Nanobody substitutions against a DUF503 domain-containing protein

An arginine on a strand stands out from the many acidic side chains at this site on the DUF503 domain-containing protein of Anaerobium acetethylicum. The binder was a 120-residue nanobody, numbered sequentially rather than by an antibody scheme. All structures and effects on binding were computational predictions, not measurements.

Target sequence: MVTGTAKITMYAPWVHSLKEKRMIVKSVCAKVRNKFNVSISEVEEQDTHQSIVLGLACVTGDAAFADRVIDHVLNFIEEITEAEIVDVKRELL

Starting nanobody: QVQLQESGGGLVQAGGSLRLSCAASGSISRIKVTGWYRQAPGKEREQVAGIDRFGETNYADSVKGRFTISRDNDTVYLQMNSLKPEDTAVYYCAASLKFHYFLADEMDYWGQGTQVTVSS

Backbone model:
Amino acid sequence: MVTGTAKITMYAPWVHSLKEKRMIVKSVCAKVRNKFNVSISEVEEQDTHQSIVLGLACVTGDAAFADRVIDHVLNFIEEITEAEIVDVKRELL
Amino acid sequence: QVQLQESGGGLVQAGGSLRLSCAASGSISRIKVTGWYRQAPGKEREQVAGIDRFGETNYADSVKGRFTISRDNDTVYLQMNSLKPEDTAVYYCAASLKFHYFLADEMDYWGQGTQVTVSS
Repeated sequence: MVTGTAKITMYAPWVHSLKEKRMIVKSVCAKVRNKFNVSISEVEEQDTHQSIVLGLACVTGDAAFADRVIDHVLNFIEEITEAEIVDVKRELL
Repeated sequence: QVQLQESGGGLVQAGGSLRLSCAASGSISRIKVTGWYRQAPGKEREQVAGIDRFGETNYADSVKGRFTISRDNDTVYLQMNSLKPEDTAVYYCAASLKFHYFLADEMDYWGQGTQVTVSS
């Protein structure tokens, strides 16, 4: 059993309210959960307007597959939002 | 479009060092991953090292501790220390517009290659 995790830091420079930021977070997380069998939520910076930090987790039987799932989620996020991914910290457990 | 130009290959004695350079030009702002691959005659191409746009690096087990990948602006380097005859290969720079961990068949752009020959 392998747990793949990623902490994804994003930046949305046009966002000027927490309401706007939270709409982006809700939309991204819902779309990711709809397409992938993963857990995803905002885990840090909940009180800032332009910074978004998402936590992602998946459980697989194979380390290489966990890495591919994380890759596919990252590429999908770039397709569905204008918020820029600015850092990714990933780990297999 | 992205163009990749490798340099720094050559002949070196076992135990020696070489530094490969990969200069990228064109629409380089969208590159997510740059990596070095190698192919010896009669062998399959293998990943040697990779660096993503956030500076996170990865290495093949066979080169860990001997090779270091780094980036300065639009140039990616591979510092190769403690070279062995089995490191002899054509070395290719490759870049991708998508995130991936270790997939040669997902690289979007390739350089022409530079020969590294390590004599015993």

That arginine, target R90, lay beyond the strand segment I85 to V88, while helical residues from D67 to E79 formed the rest of the site. The nanobody's CDR1 and CDR3 met the helical part, and its CDR2 met the strand. Every substitution was made in the nanobody, on the incumbent, meaning the best design so far.

Round 1 changed F to E at position 99 in CDR3, and computed binding went down. Binder F99 had rested against target L74, N75 and E78, with a backbone hydrogen bond to N75. The variant could not be placed reliably, perhaps because it traded a hydrophobic ring for a negative charge beside E78.

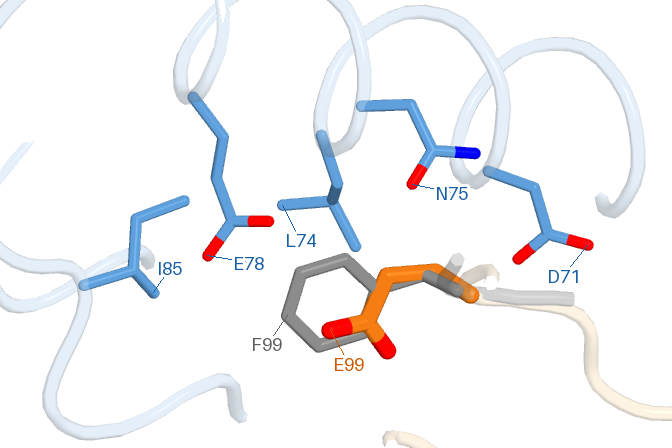
F to E at position 99 near target L74, N75 and E78, with the old side chain gray, the new one orange and target residues blue. In every panel, a dashed line is a polar contact in that particular model; only those that persist from model to model count as bonds in the text.

Round 2 combined F to V at position 54, F to D at 99 and H to R at 100, and it underperformed in silico. Binder F54 in CDR2 had covered target I85 to V88, whereas H100 only grazed target D71. No dependable pose emerged. Losing both phenyl rings was a plausible cause, though the substitutions were not separated.

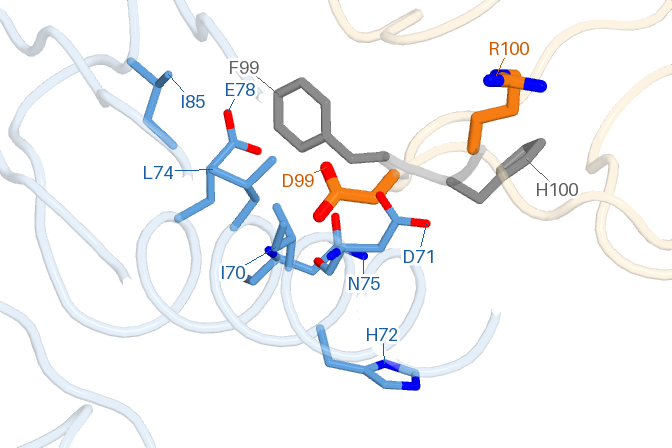
F to D at 99 and H to R at 100, overlaid on the earlier pose near target D71, L74, N75 and E78.

In round 3, H to K at position 100 was predicted to be helpful and became the incumbent. Like the histidine, the lysine only brushed target D71. A positive charge may have suited the acidic surroundings, but no new contact explained the gain.

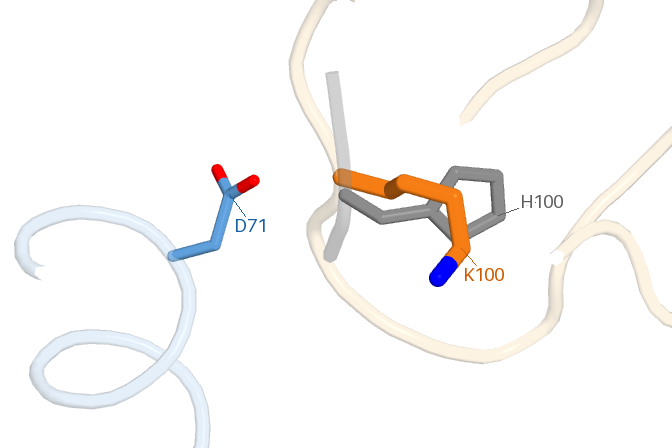
H to K at position 100 beside target D71.

Round 4 changed Y to R at position 101 in CDR3, which outperformed in silico and was kept. The arginine preserved the tyrosine's packing against target D67 and R90 and its backbone hydrogen bond to D71. It brought a like charge near R90, but attraction to the two aspartates may have outweighed that.

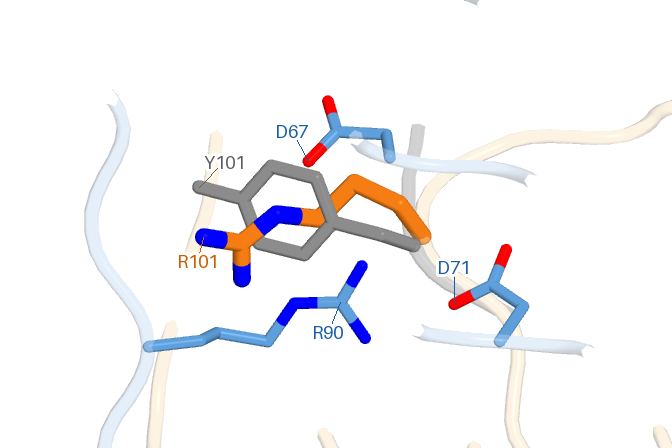
Y to R at position 101 among target D67, D71 and R90.

Round 5 tried D to E at position 105, predicted to be harmless but no improvement. Neither acid held a steady contact with the target from this CDR3 position, and the incumbent kept D105.

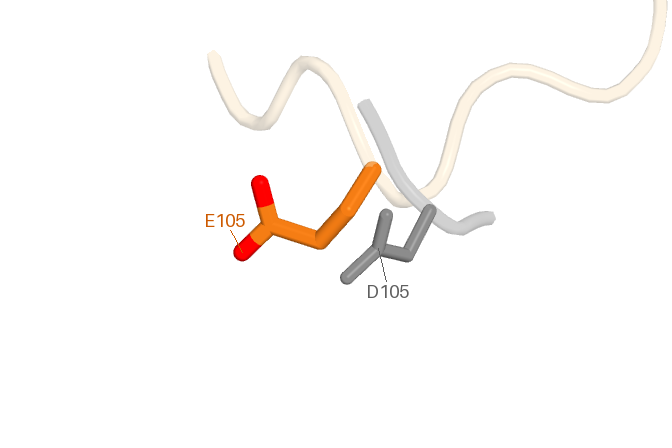
D to E at position 105, with no target residue close enough to draw.

With F to I at position 54, K to R at 98 and F to L at 99, round 6 sent computed binding far down. In the incumbent, binder F54 covered the strand, K98 leaned on target N75, and F99 met target L74, N75 and I85. The variant had no trustworthy pose, suggesting that branched hydrophobic side chains might not replace the flat rings, although R98 could have contributed.

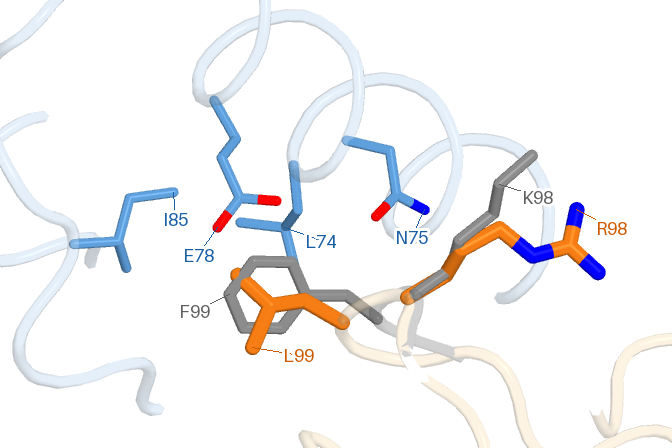
F to L at 99 and K to R at 98, overlaid on the earlier pose near target L74, N75, E78 and I85.

Round 7 brought R to S at position 53, F to L at 54 and L to R at 103, together predicted to be very harmful. Binder R53 had formed a salt bridge with target E84 and a hydrogen bond to the I85 backbone, while L103 lay against target R68. The variant's placement was uncertain. Shortening R53, losing the ring or putting a positive charge beside R68 could each have mattered.

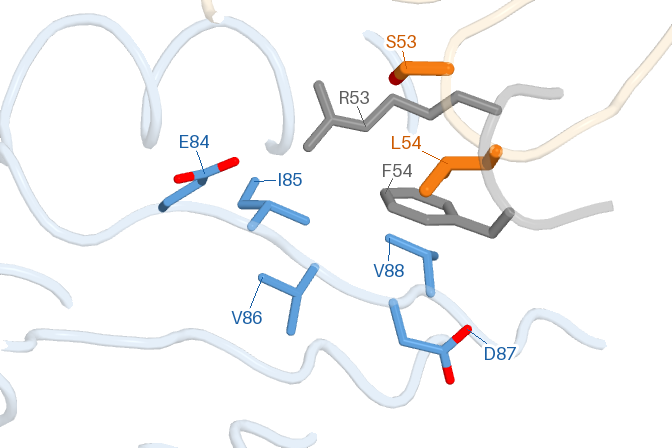
F to L at 54 and R to S at 53 along target E84 to V88.

Round 8 made F to V at position 54 alone, and it underperformed badly in silico. Where the phenylalanine had spanned target I85, V86, D87 and V88, the valine variant found no reliable pose. This substitution was enough to undo the modelled interface, probably because valine was too small to cover that stretch.

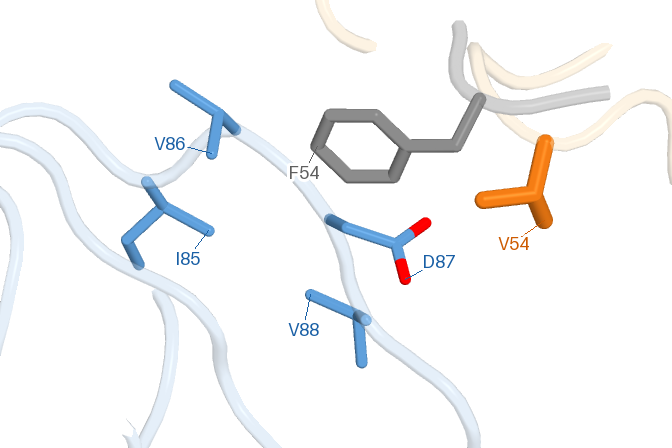
F to V at position 54 beside target I85 to V88.

In round 9, F to L at position 54, F to L at 99 and R to Y at 101 lowered computed binding sharply. The leucines replaced the rings that had lain on the target's strand and helix, and no convincing pose remained. Tyrosine at 101 had supported a pose in the starting design, so suspicion fell mainly on the leucines.

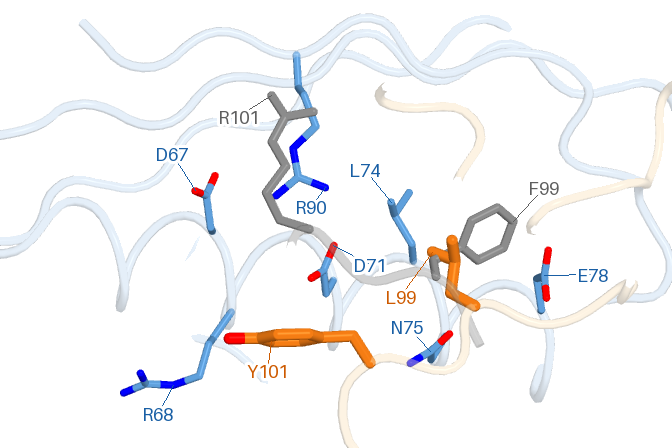
F to L at 99 and R to Y at 101 near target D67, D71, L74, N75 and R90.

Round 10 joined F to Q at position 54, K to G at 98 and K to P at 100, and was predicted to be severely harmful. Its binding geometry was unresolved. Glutamine offered a polar group to a largely hydrophobic strand patch, glycine removed the side chain that had met target N75, and proline may have distorted CDR3 near target D71.

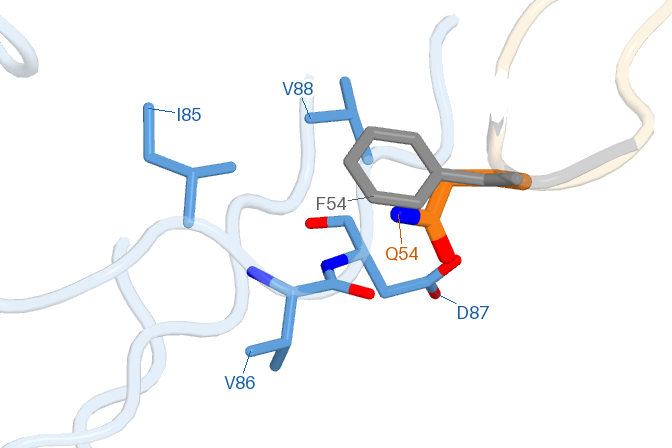
F to Q at position 54, overlaid on the earlier pose beside target I85 to V88.

Round 11 made R to K at position 53, S to G at 96 and K to N at 100. Computed binding went up, and all three entered the incumbent. Binder K53 gave up the arginine's bonds to target E84 and I85, barely reaching I85. Position 96 still had no steady contact, and N100 still skimmed target D71.

Elsewhere, binder R101 gained a salt bridge with target D71, F99 shifted from target I85 to D71, and binder E56 left its salt bridge with target K89 to lie against R90. This resettling may have supplied the gain, but no single substitution could be credited.

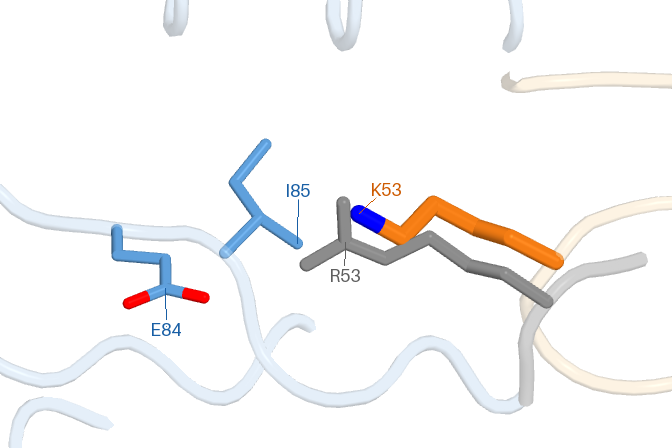
R to K at position 53 near target E84 and I85.

Round 12 tested F to Y at position 54, N to K at 100 and R to K at 101, and greatly underperformed in silico. No pose could be trusted. Lysine at 100 had been tolerated earlier, so likelier causes were the added hydroxyl against the target strand or the loss of the arginine that paired with target D71.

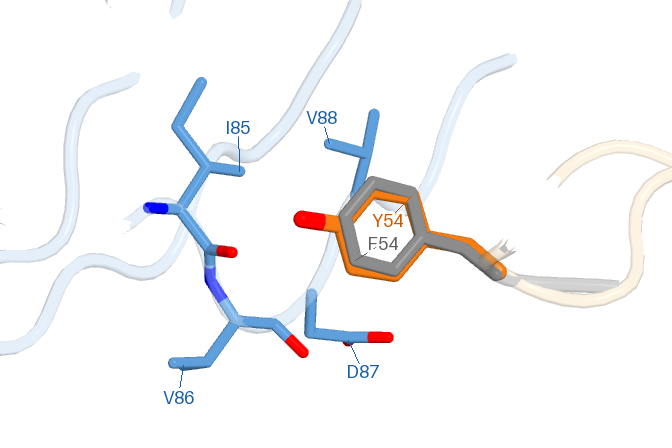
F to Y at position 54, overlaid on the earlier pose beside target I85 to V88.

Round 13 changed K to H at position 32 in CDR1, leaving computed binding about level and the incumbent in place. A hydrogen bond and packing against target E78 replaced the lysine's salt bridge, apparently an even trade. Binder E56 also returned to target K89, close to the like charge of D87, while binder F99 and R101 lost their respective packing and salt bridge with target D71.

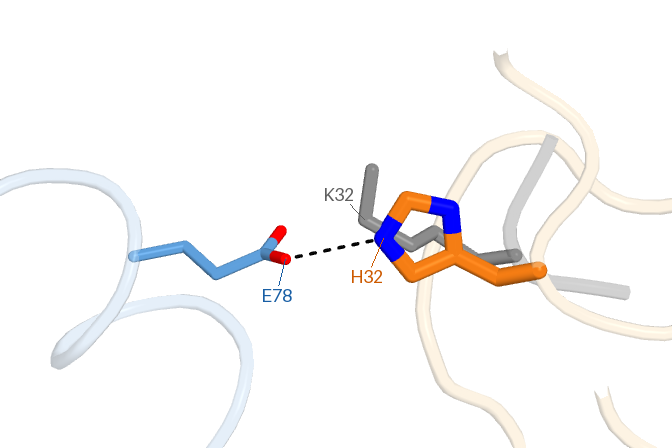
K to H at position 32 beside target E78.

In round 14, K to S at position 32, N to D at 100 and R to S at 101 were jointly predicted to be very harmful. The serines removed the charges that had paired with target E78 and D71, and the aspartate added a negative charge near D71. The lack of a credible pose was consistent with a poorer match to the acidic helix.

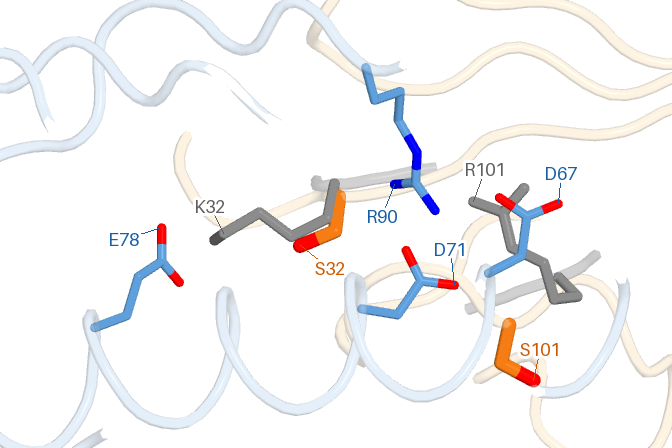
R to S at 101 and K to S at 32, overlaid on the earlier pose near target D67, D71, E78 and R90.

Round 15 tried R to D at position 101, and computed binding fell. The arginine had lain against target D67 and formed a salt bridge with D71, whereas the aspartate made only glancing contact with target R68 and D71. Although R90 was nearby, this position seemed to answer mainly to the target's acids.

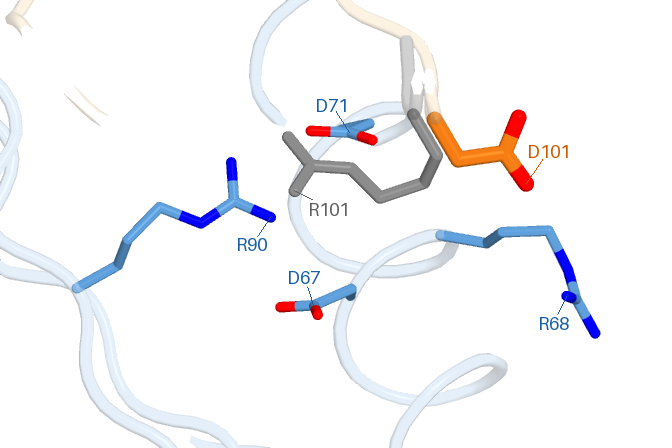
R to D at position 101 among target D67, R68, D71 and R90.

Round 16 combined I to T at position 28, K to R at 32 and E to S at 56. It outperformed by a wide margin in silico and became the incumbent. Position 28 in CDR1 still had no steady target contact. Binder R32 kept the salt bridge with target E78 and added packing against it, while S56 touched target R90 as the glutamate had. New salt bridges joined binder D52 to target R90 and binder R101 to target D67. The smaller serine may have made room for D52 to pair, though no substitution was isolated.

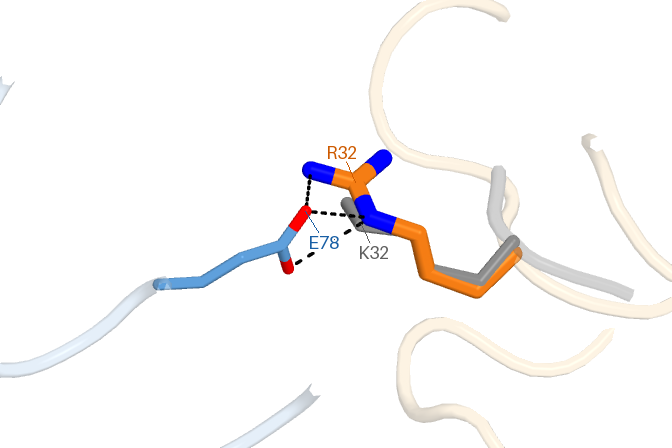
K to R at position 32 beside target E78.

Round 17 introduced D to K at position 52, F to M at 54 and S to D at 56, and computed binding dropped steeply. The variant could not be positioned with confidence. Lysine reversed the charge that had paired with target R90, methionine removed the ring from the strand, and aspartate replaced the neutral serine beside R90. The first two seemed the likelier causes.

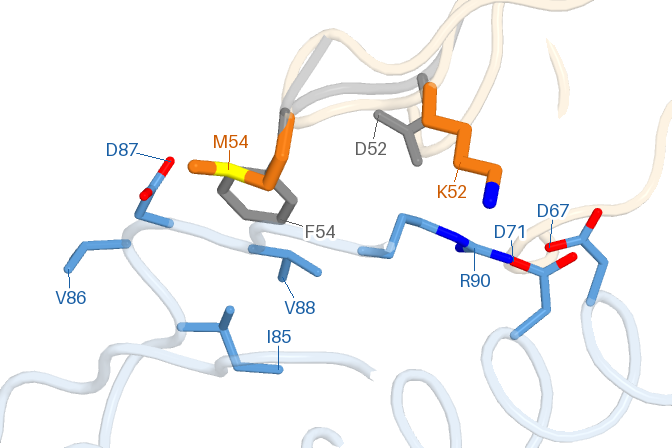
F to M at 54 and D to K at 52, overlaid on the earlier pose near target I85 to V88 and R90.

The round 16 design was the best overall, far ahead of the start in silico and with a confidently modelled interface. It carried T28, R32, K53, S56, G96, N100 and R101.

Final nanobody: QVQLQESGGGLVQAGGSLRLSCAASGSTSRIRVTGWYRQAPGKEREQVAGIDKFGSTNYADSVKGRFTISRDNDTVYLQMNSLKPEDTAVYYCAAGLKFNRFLADEMDYWGQGTQVTVSS

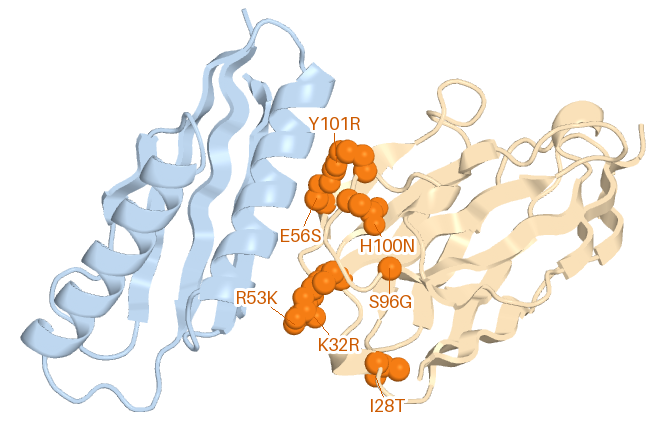
The final complex, with the target pale blue, the binder pale orange and side chains that differ from the start as orange spheres.

The predictions favored two phenylalanines in the binder: F54 across target I85 to V88, and F99 against target D71, L74 and N75. Every variant lacking either fared worse, although only valine at 54 and glutamate at 99 were tested alone. Around these rings, they favored positive side chains facing the acidic helix, with binder R101 paired to target D67 and D71, R32 to target E78, and K98 to target E79. Target R90 was best served by binder D52 with a small, neutral S56 nearby. Binder positions 53, 100 and 105 allowed some variation. The predictions argued against giving up either ring, placing an acid at 99 or 101, or stripping the positive charges that faced the helix.